The target is the Bsl1637 protein from Bradyrhizobium.

Target sequence: MTINTRNLRQITALRSQALEVLAANQARAADQSLSPADRQVATFDAEEAQAVLGILDSVKLNLGRRRQARSLHAYALF

Starting nanobody, numbered sequentially along the chain: QVQLVESGGGLVQPGRSLRLSCAASGYIIGFFRMAWYRQAPGKQRELVASIYLGGRTNYADSVKGRFTISRDNGKNTVYLQMNSLKPEDTAVYYCNVPSGDYWGQGTQVTVSS

The two are predicted to dock like this:
């Protein structure tokens, strides 16, 4: 199986999206004008974005070392 | 730019079913929390169903056992299967993503004799 550059672009795009989700929800979690419930949801969404980033960084390292794209299956385990 | 397009609403009789779709573009849905909300005339928007990374779901008590949220990551689409519809389910239905205020135009569901 050859290395698929399309998977690297998809990983890069998803990483950028996760960074945007993280930044937005860290700001919302700190925003005292929001209700406690809304800040709790933002905290959860920020934490989930951080977990996604950790997974994507692990997948990117494996792809670089093994010259093989990692599939959607790695994300489904979480 | 993020676009969310809801579809599948309509006028149906009580006890019937509808399936709503939310097609996303400019946003990858499969790795983040997704939700359906609804808003009836003169009422506040309320959470109906959520789906999380890993596939765990959560539902409002008023729809539990009747509605099912799911997603197809290959089509970048979230679904709401609505069975045993009641007049109190009449509302505009919206999908929502974690990045704040990205809301679609909504799709109208009307349950009436």
């Amino acid at each position: 199986m050859t290395i698929n550059t399309r998977n690297l672009r998809q990983i890069t795009a998803l990483r950028s999206q996760a960074l945007e989700v993280l930044a937005a929800n860290q700001a919302r979690a700190a925003d005292q004008s929001l209700s406690p419930a809304d800040r709790q949801v933002a905290t959860f969404d920020a934490e989930e974005a951080q977990a996604v980033l950790g997974i994507l960084d692990s997948v990117k390292l494996n792809l670089g070392r093994r010259r093989q794209a990692r599939s959607l299956h790695a994300y489904a385990l979480f | 730019q993020v676009q969310l397009v809801e579809s599948g609403g309509g006028l149906v009789q009580p006890g019937r079913s509808l399936r709503l779709s939310c097609a996303a573009s400019g946003y990858i849905i499969g790795f983040f929390r997704m939700a359906w909300y609804r808003q009836a005339p003169g009422k506040q928007r309320e959470l109906v169903a959520s789906i999380y990374l890993g596939g765990r779901t959560n539902y409002a008590d008023s729809v539990k056992g009747r509605f099912t949220i799911s997603r197809d990551n290959g089509k970048n689409t979230v679904y709401l299967q609505m069975n045993s519809l009641k007049p109190e389910d009449t509302a505009v239905y919206y999908c929502n993503v974690p990045s704040g205020d990205y809301w679609g135009q909504g799709t109208q569901v009307t349950v009436s004799s």

Nothing here was measured: the structures and all effects on binding are a model's predictions.

The first design, F31I/F32Y/P98R, changed the binder in two loops. In CDR1, F31 had rested against target L14 and V52, and F32 against L14, Q17, A18, V21 and A49. In CDR3, P98 had touched target D45 and hydrogen-bonded to N25 through its backbone. The design was predicted to bind worse than the start. It could not be placed reliably on the target, and with three simultaneous substitutions the cause could not be assigned to any one.

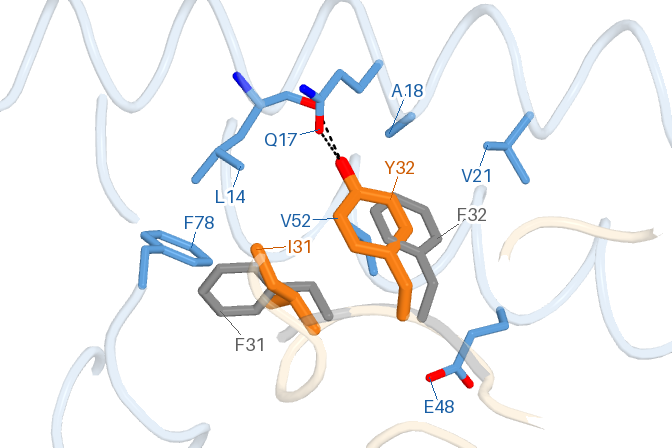
F31I and F32Y near target L14, Q17, A18, V21 and V52, with old side chains in gray, new ones in orange and target residues in blue. Here and below, any dashes link polar atoms that lie close in one sampled model; a bond that most other predictions lack is treated as absent in the text.

Y27F removed the hydroxyl from a CDR1 tyrosine that lay against target Q17. It was inferior to the starting design by the score, and its binding mode was uncertain. A hydroxyl might suit the polar surroundings of a glutamine, but Y27 had shown no hydrogen bond, so the contacts did not explain the result.

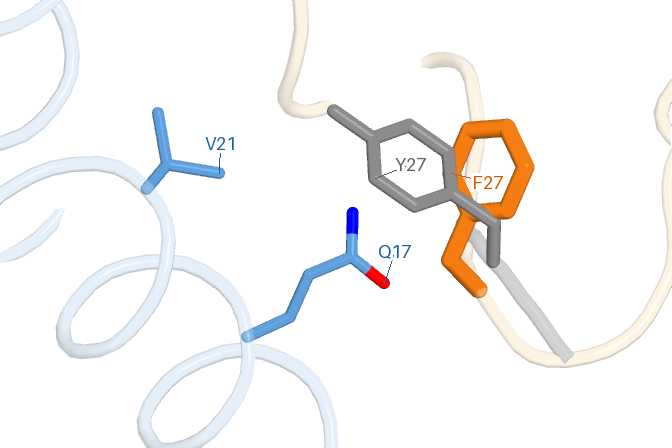
Y27F, overlaid on the earlier design's pose, beside target Q17 and V21.

P98D put an acid in place of the binder proline that met target N25 and D45. The predicted loss was large, and no dependable complex emerged. The new carboxylate may have been repelled by target D45. Since the arginine tried here had also been part of a losing design, the proline's restraint on the CDR3 backbone may have mattered as well.

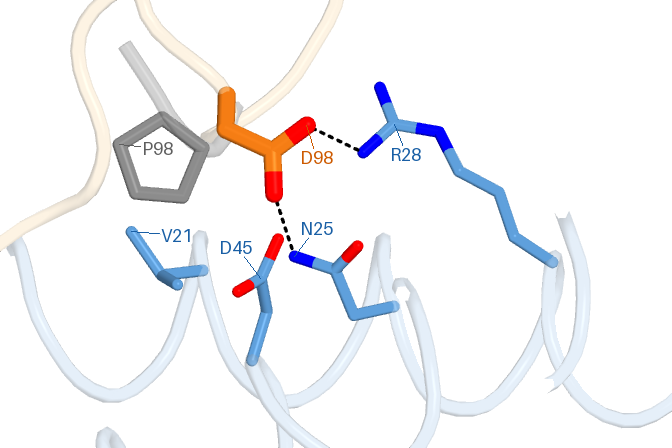
P98D with target V21, N25, R28 and D45.

R33T shortened a CDR1 residue that had formed a salt bridge with target D45 and a backbone hydrogen bond to E48. This design was predicted to bind worse, and the model could not settle on a placement. Threonine has neither the charge nor the reach of arginine, so losing the pairing with D45 was the likely cause.

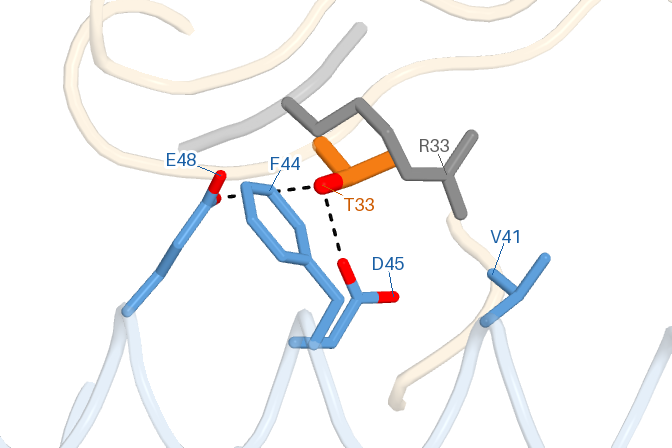
R33T with target V41, F44, D45 and E48.

In CDR2, L53R replaced a leucine that had leaned on target E48. The result was a predicted gain, and this design became the incumbent. R53 formed a salt bridge with E48, plausibly a better use of an acidic neighbor than contact with a hydrocarbon side chain. The interface also shifted elsewhere: target V52 now touched binder F32 instead of F31, and binder Y102 gained a hydrogen bond to target E20.

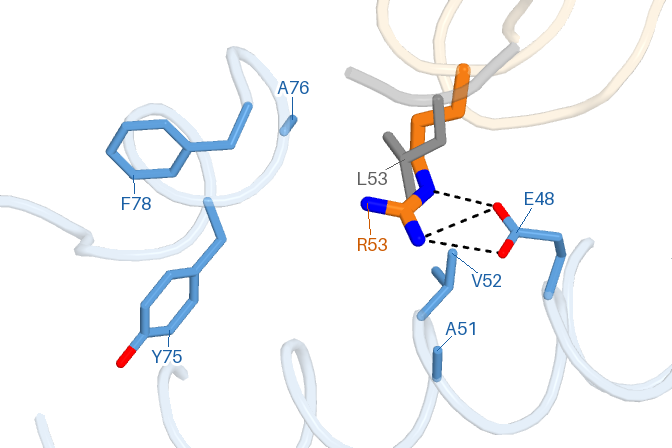
L53R with target E48, A51 and V52.

I28K/F31Y/G100R was then made on the L53R background. Binder I28 had touched target L14 and hydrogen-bonded to Q17 through its backbone, F31 had touched L14, and G100 had only grazed A24. The combination was superior by the score, and all three substitutions were carried forward.

R100 lay along target E20 and V21 and formed a salt bridge with E20, while Y31 reached both L14 and V52. K28 kept the backbone bond but gave up L14. Binder F32 moved from target L14 and Q17 toward E48, and binder S99 took over the backbone bond to N25 from P98 while also touching D45. A charge pair where glycine had offered almost nothing was an attractive explanation, although no substitution was tested alone.

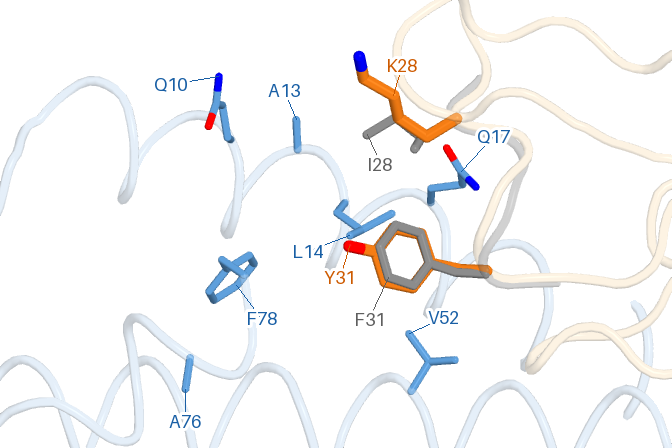
I28K and F31Y with target Q10, A13, L14, Q17 and V52.

K28I/Y52F restored the original isoleucine in CDR1 and removed a hydroxyl in CDR2. Binder K28 had contributed only its backbone bond to target Q17, and binder Y52 had sat against target F44. Predicted to bind better, this design took over as the incumbent. I28 kept the bond and also covered target A13 and L14, F52 stayed against F44, and binder F32 lost its contact with E48. A branched hydrocarbon probably suited that nonpolar stretch of helix better than lysine, but Y52F may have shared the credit.

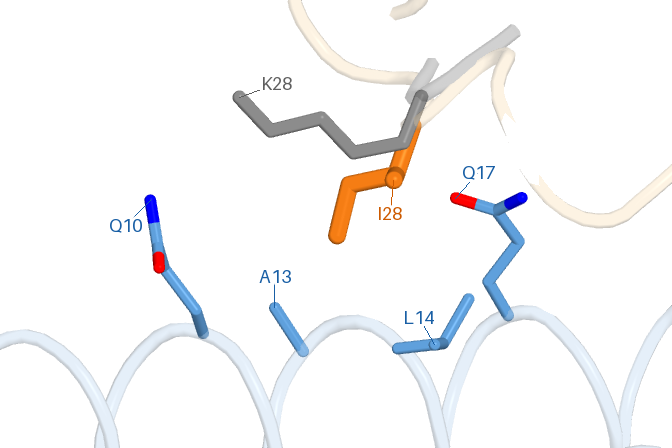
K28I with target Q10, A13, L14 and Q17.

S99I/R100L made two CDR3 positions hydrophobic. S99 had supplied the backbone bond to target N25 and contact with D45, and R100 had engaged E20 and V21. The design was far inferior to the incumbent by the score and gave no trustworthy structure. Leucine cannot form the salt bridge with E20, and isoleucine may have crowded a polar spot that serine fitted. The two effects could not be separated.

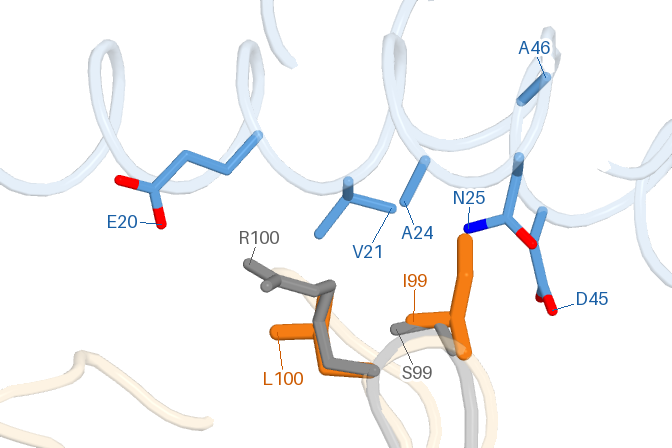
S99I and R100L, overlaid on the earlier design's pose, with target E20, V21, A24, N25 and D45.

Y27W/Y31F/F32Y exchanged three CDR1 aromatics for other aromatics. Y27 had touched target Q17, Y31 had touched L14 and V52, and F32 had nestled among A18, V21, A49 and V52. A large predicted loss followed. W27 added contact with target V21 and F31 with L56, but Y32 retained only V21. Binder I28 also lost target A13, and binder R33 lost a contact it had with F44. The withdrawal of residue 32 from its nonpolar site seemed the likeliest cause, though the other substitutions could have contributed.

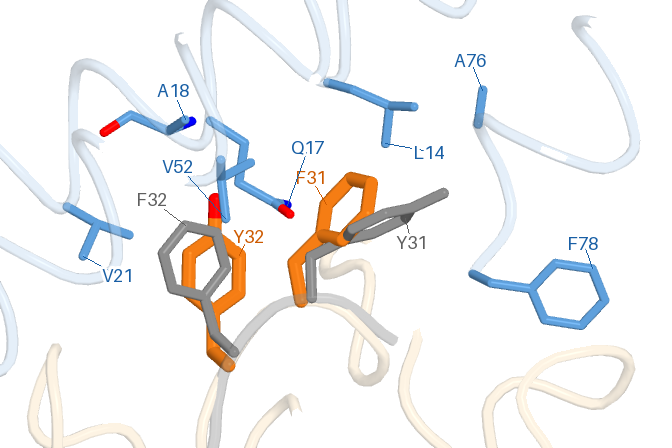
Y31F and F32Y with target L14, Q17, A18, V21 and V52.

R33L replaced the binder arginine that lay against target F44 and paired with D45. It was predicted to bind much worse than the incumbent, and its position on the target was unresolved. Leucine could in principle still meet an aromatic ring, but it offers nothing to an aspartate. Together with R33T, this suggested that the positive charge mattered here and that nonpolar bulk could not replace it.

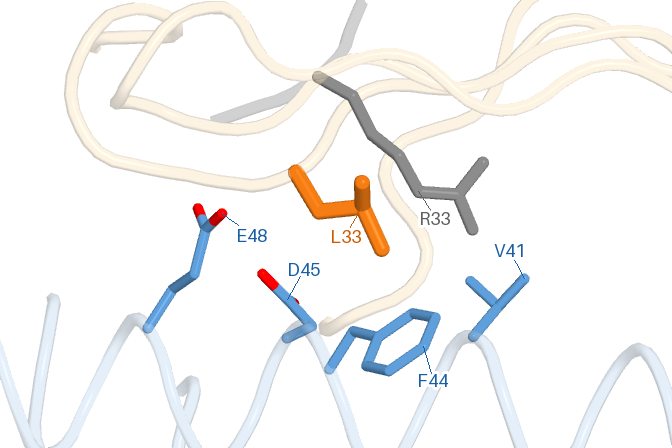
R33L with target V41, F44, D45 and E48.

F32Y, on its own, added a hydroxyl to the binder ring surrounded by target A18, V21, A49 and V52. By the score it was far inferior, and no reliable binding mode was found. A site lined with alanines and valines probably has little room for a hydroxyl and no good hydrogen-bond partner for it. This substitution could therefore have been enough to account for both earlier losses that included it.

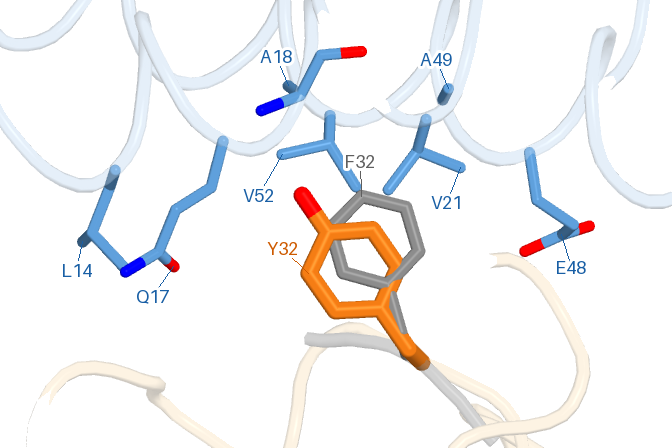
F32Y with target L14, A18, V21, A49 and V52.

S99K put a long, basic side chain on the binder residue that touched target D45 and bonded to N25 through its backbone. The outcome was a predicted loss. K99 formed a salt bridge with target E20, but binder R100 lost both its own bridge and its contact with E20 and V21. Binder P98 resumed the contacts with N25 and D45, and F32 regained Q17. The loop appeared to have shifted, so that the new charge pair merely replaced an existing one.

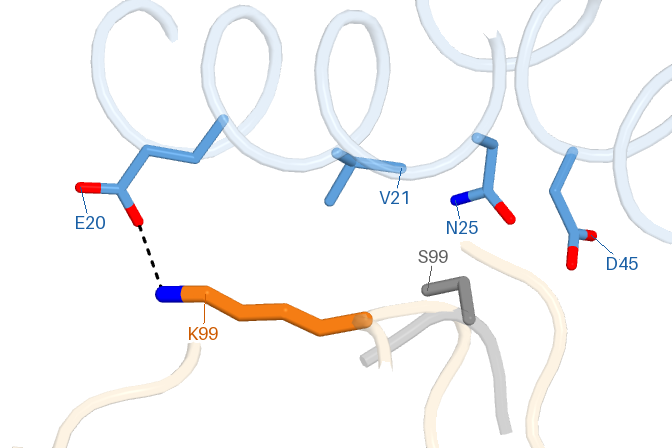
S99K with target E20, V21, N25 and D45.

S99R tried arginine in place of the same serine beside target N25 and D45. It was predicted to bind worse than the incumbent. R99 bridged to E20 and lay along E20 and V21, again displacing binder R100, while P98 and F32 changed as they had with lysine. Because the contacts were largely handed to neighboring residues, they did not fully explain the loss. The shifted loop may simply have been a less favorable shape.

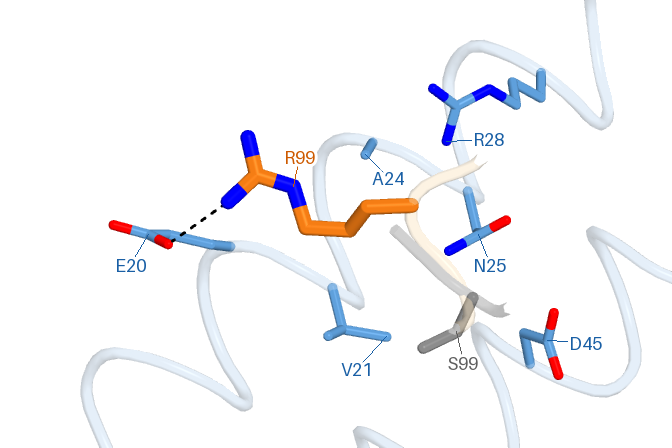
S99R with target E20, V21, A24, N25 and D45.

Y31M/R33L/R53A altered the binder tyrosine that covered target L14 and V52, the arginine at F44 and D45, and the arginine paired with E48. The predicted loss was large, with no credible placement. Neither D45 nor E48 could keep its former salt bridge. Since R33L alone had already been very costly, little could be learned about the methionine or alanine.

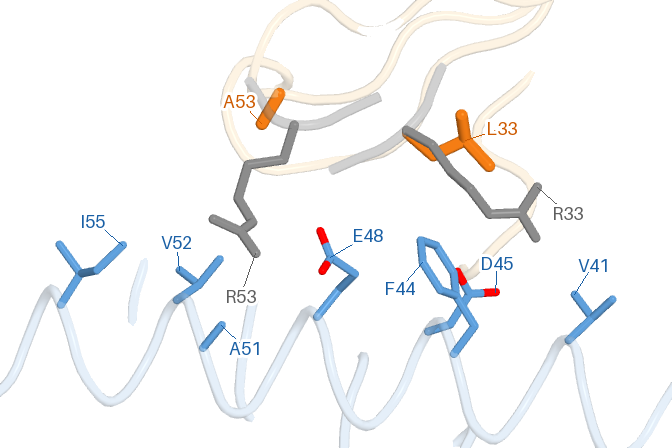
R33L and R53A, overlaid on the earlier design's pose, with target F44, D45, E48 and V52.

I28T/S99I/R100L changed the binder isoleucine at target A13, L14 and Q17, along with the CDR3 pair that engaged N25, D45, E20 and V21. It was predicted to bind much worse, and the complex was again uncertain. S99I/R100L had fared similarly without I28T, so the threonine evidently brought no rescue, but its own effect remained unknown.

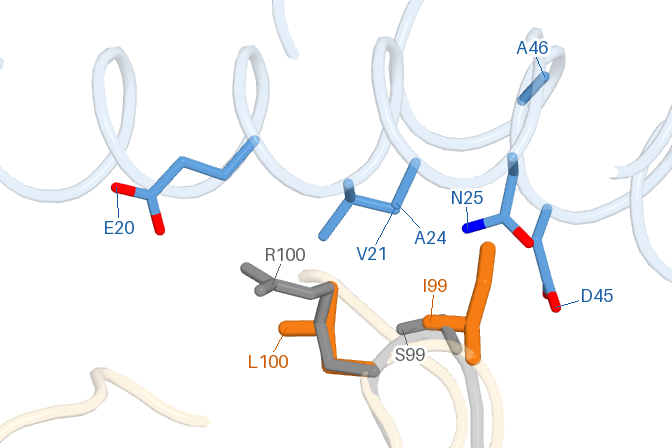
S99I and R100L, overlaid on the earlier design's pose, with target E20, V21, N25 and D45.

R33N/R53S/R100L replaced the binder arginines that paired with target D45, E48 and E20, respectively. This design was far inferior by the score and could not be docked with confidence. Asparagine and serine are polar, but they are short and uncharged, and leucine is nonpolar. The result fitted a need for positive charge opposite these acids without showing how much each position contributed.

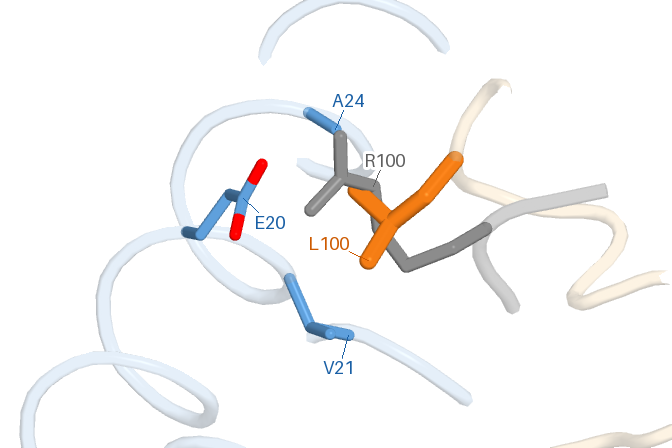
R100L with target E20, V21 and A24.

The best design overall was the incumbent produced by K28I/Y52F, which differed from the start by F31Y/Y52F/L53R/G100R. It was predicted to bind much better than the starting nanobody, and its interface was modelled with confidence.

Final sequence: QVQLVESGGGLVQPGRSLRLSCAASGYIIGYFRMAWYRQAPGKQRELVASIFRGGRTNYADSVKGRFTISRDNGKNTVYLQMNSLKPEDTAVYYCNVPSRDYWGQGTQVTVSS

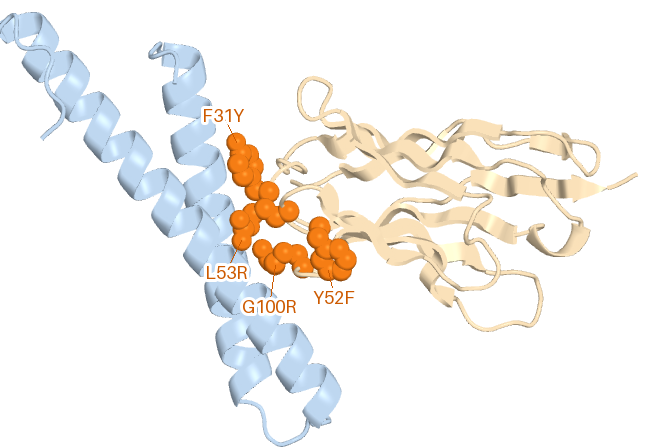
The whole final complex, with the target in pale blue, the binder in pale orange and the side chains that differ from the start as orange spheres.

The predictions favored a binder that covers the nonpolar patch on this target's helices and meets the surrounding acids with arginines. On the patch, they favored phenylalanine at binder position 32, among target A18, V21, A49 and V52. The best design flanked it with I28 against target A13 and L14, Y31 against L14 and V52, and Y27 against Q17, and placed binder F52 against target F44. For the acids, binder R33 paired with D45, R53 with E48 and R100 with E20. Single substitutions supported the first two, whereas the evidence for R100 came from combinations and was less direct.

In CDR3, the predictions favored keeping P98 and a small serine at position 99, whose backbone bonded to target N25. They disfavored an acid at binder position 98, a hydroxyl on the ring at 32, loss of the hydroxyl at 27, and neutral replacements for R33. Extra positive charge was not favored for its own sake: at position 99, it only took target E20 away from the arginine that was already paired with it.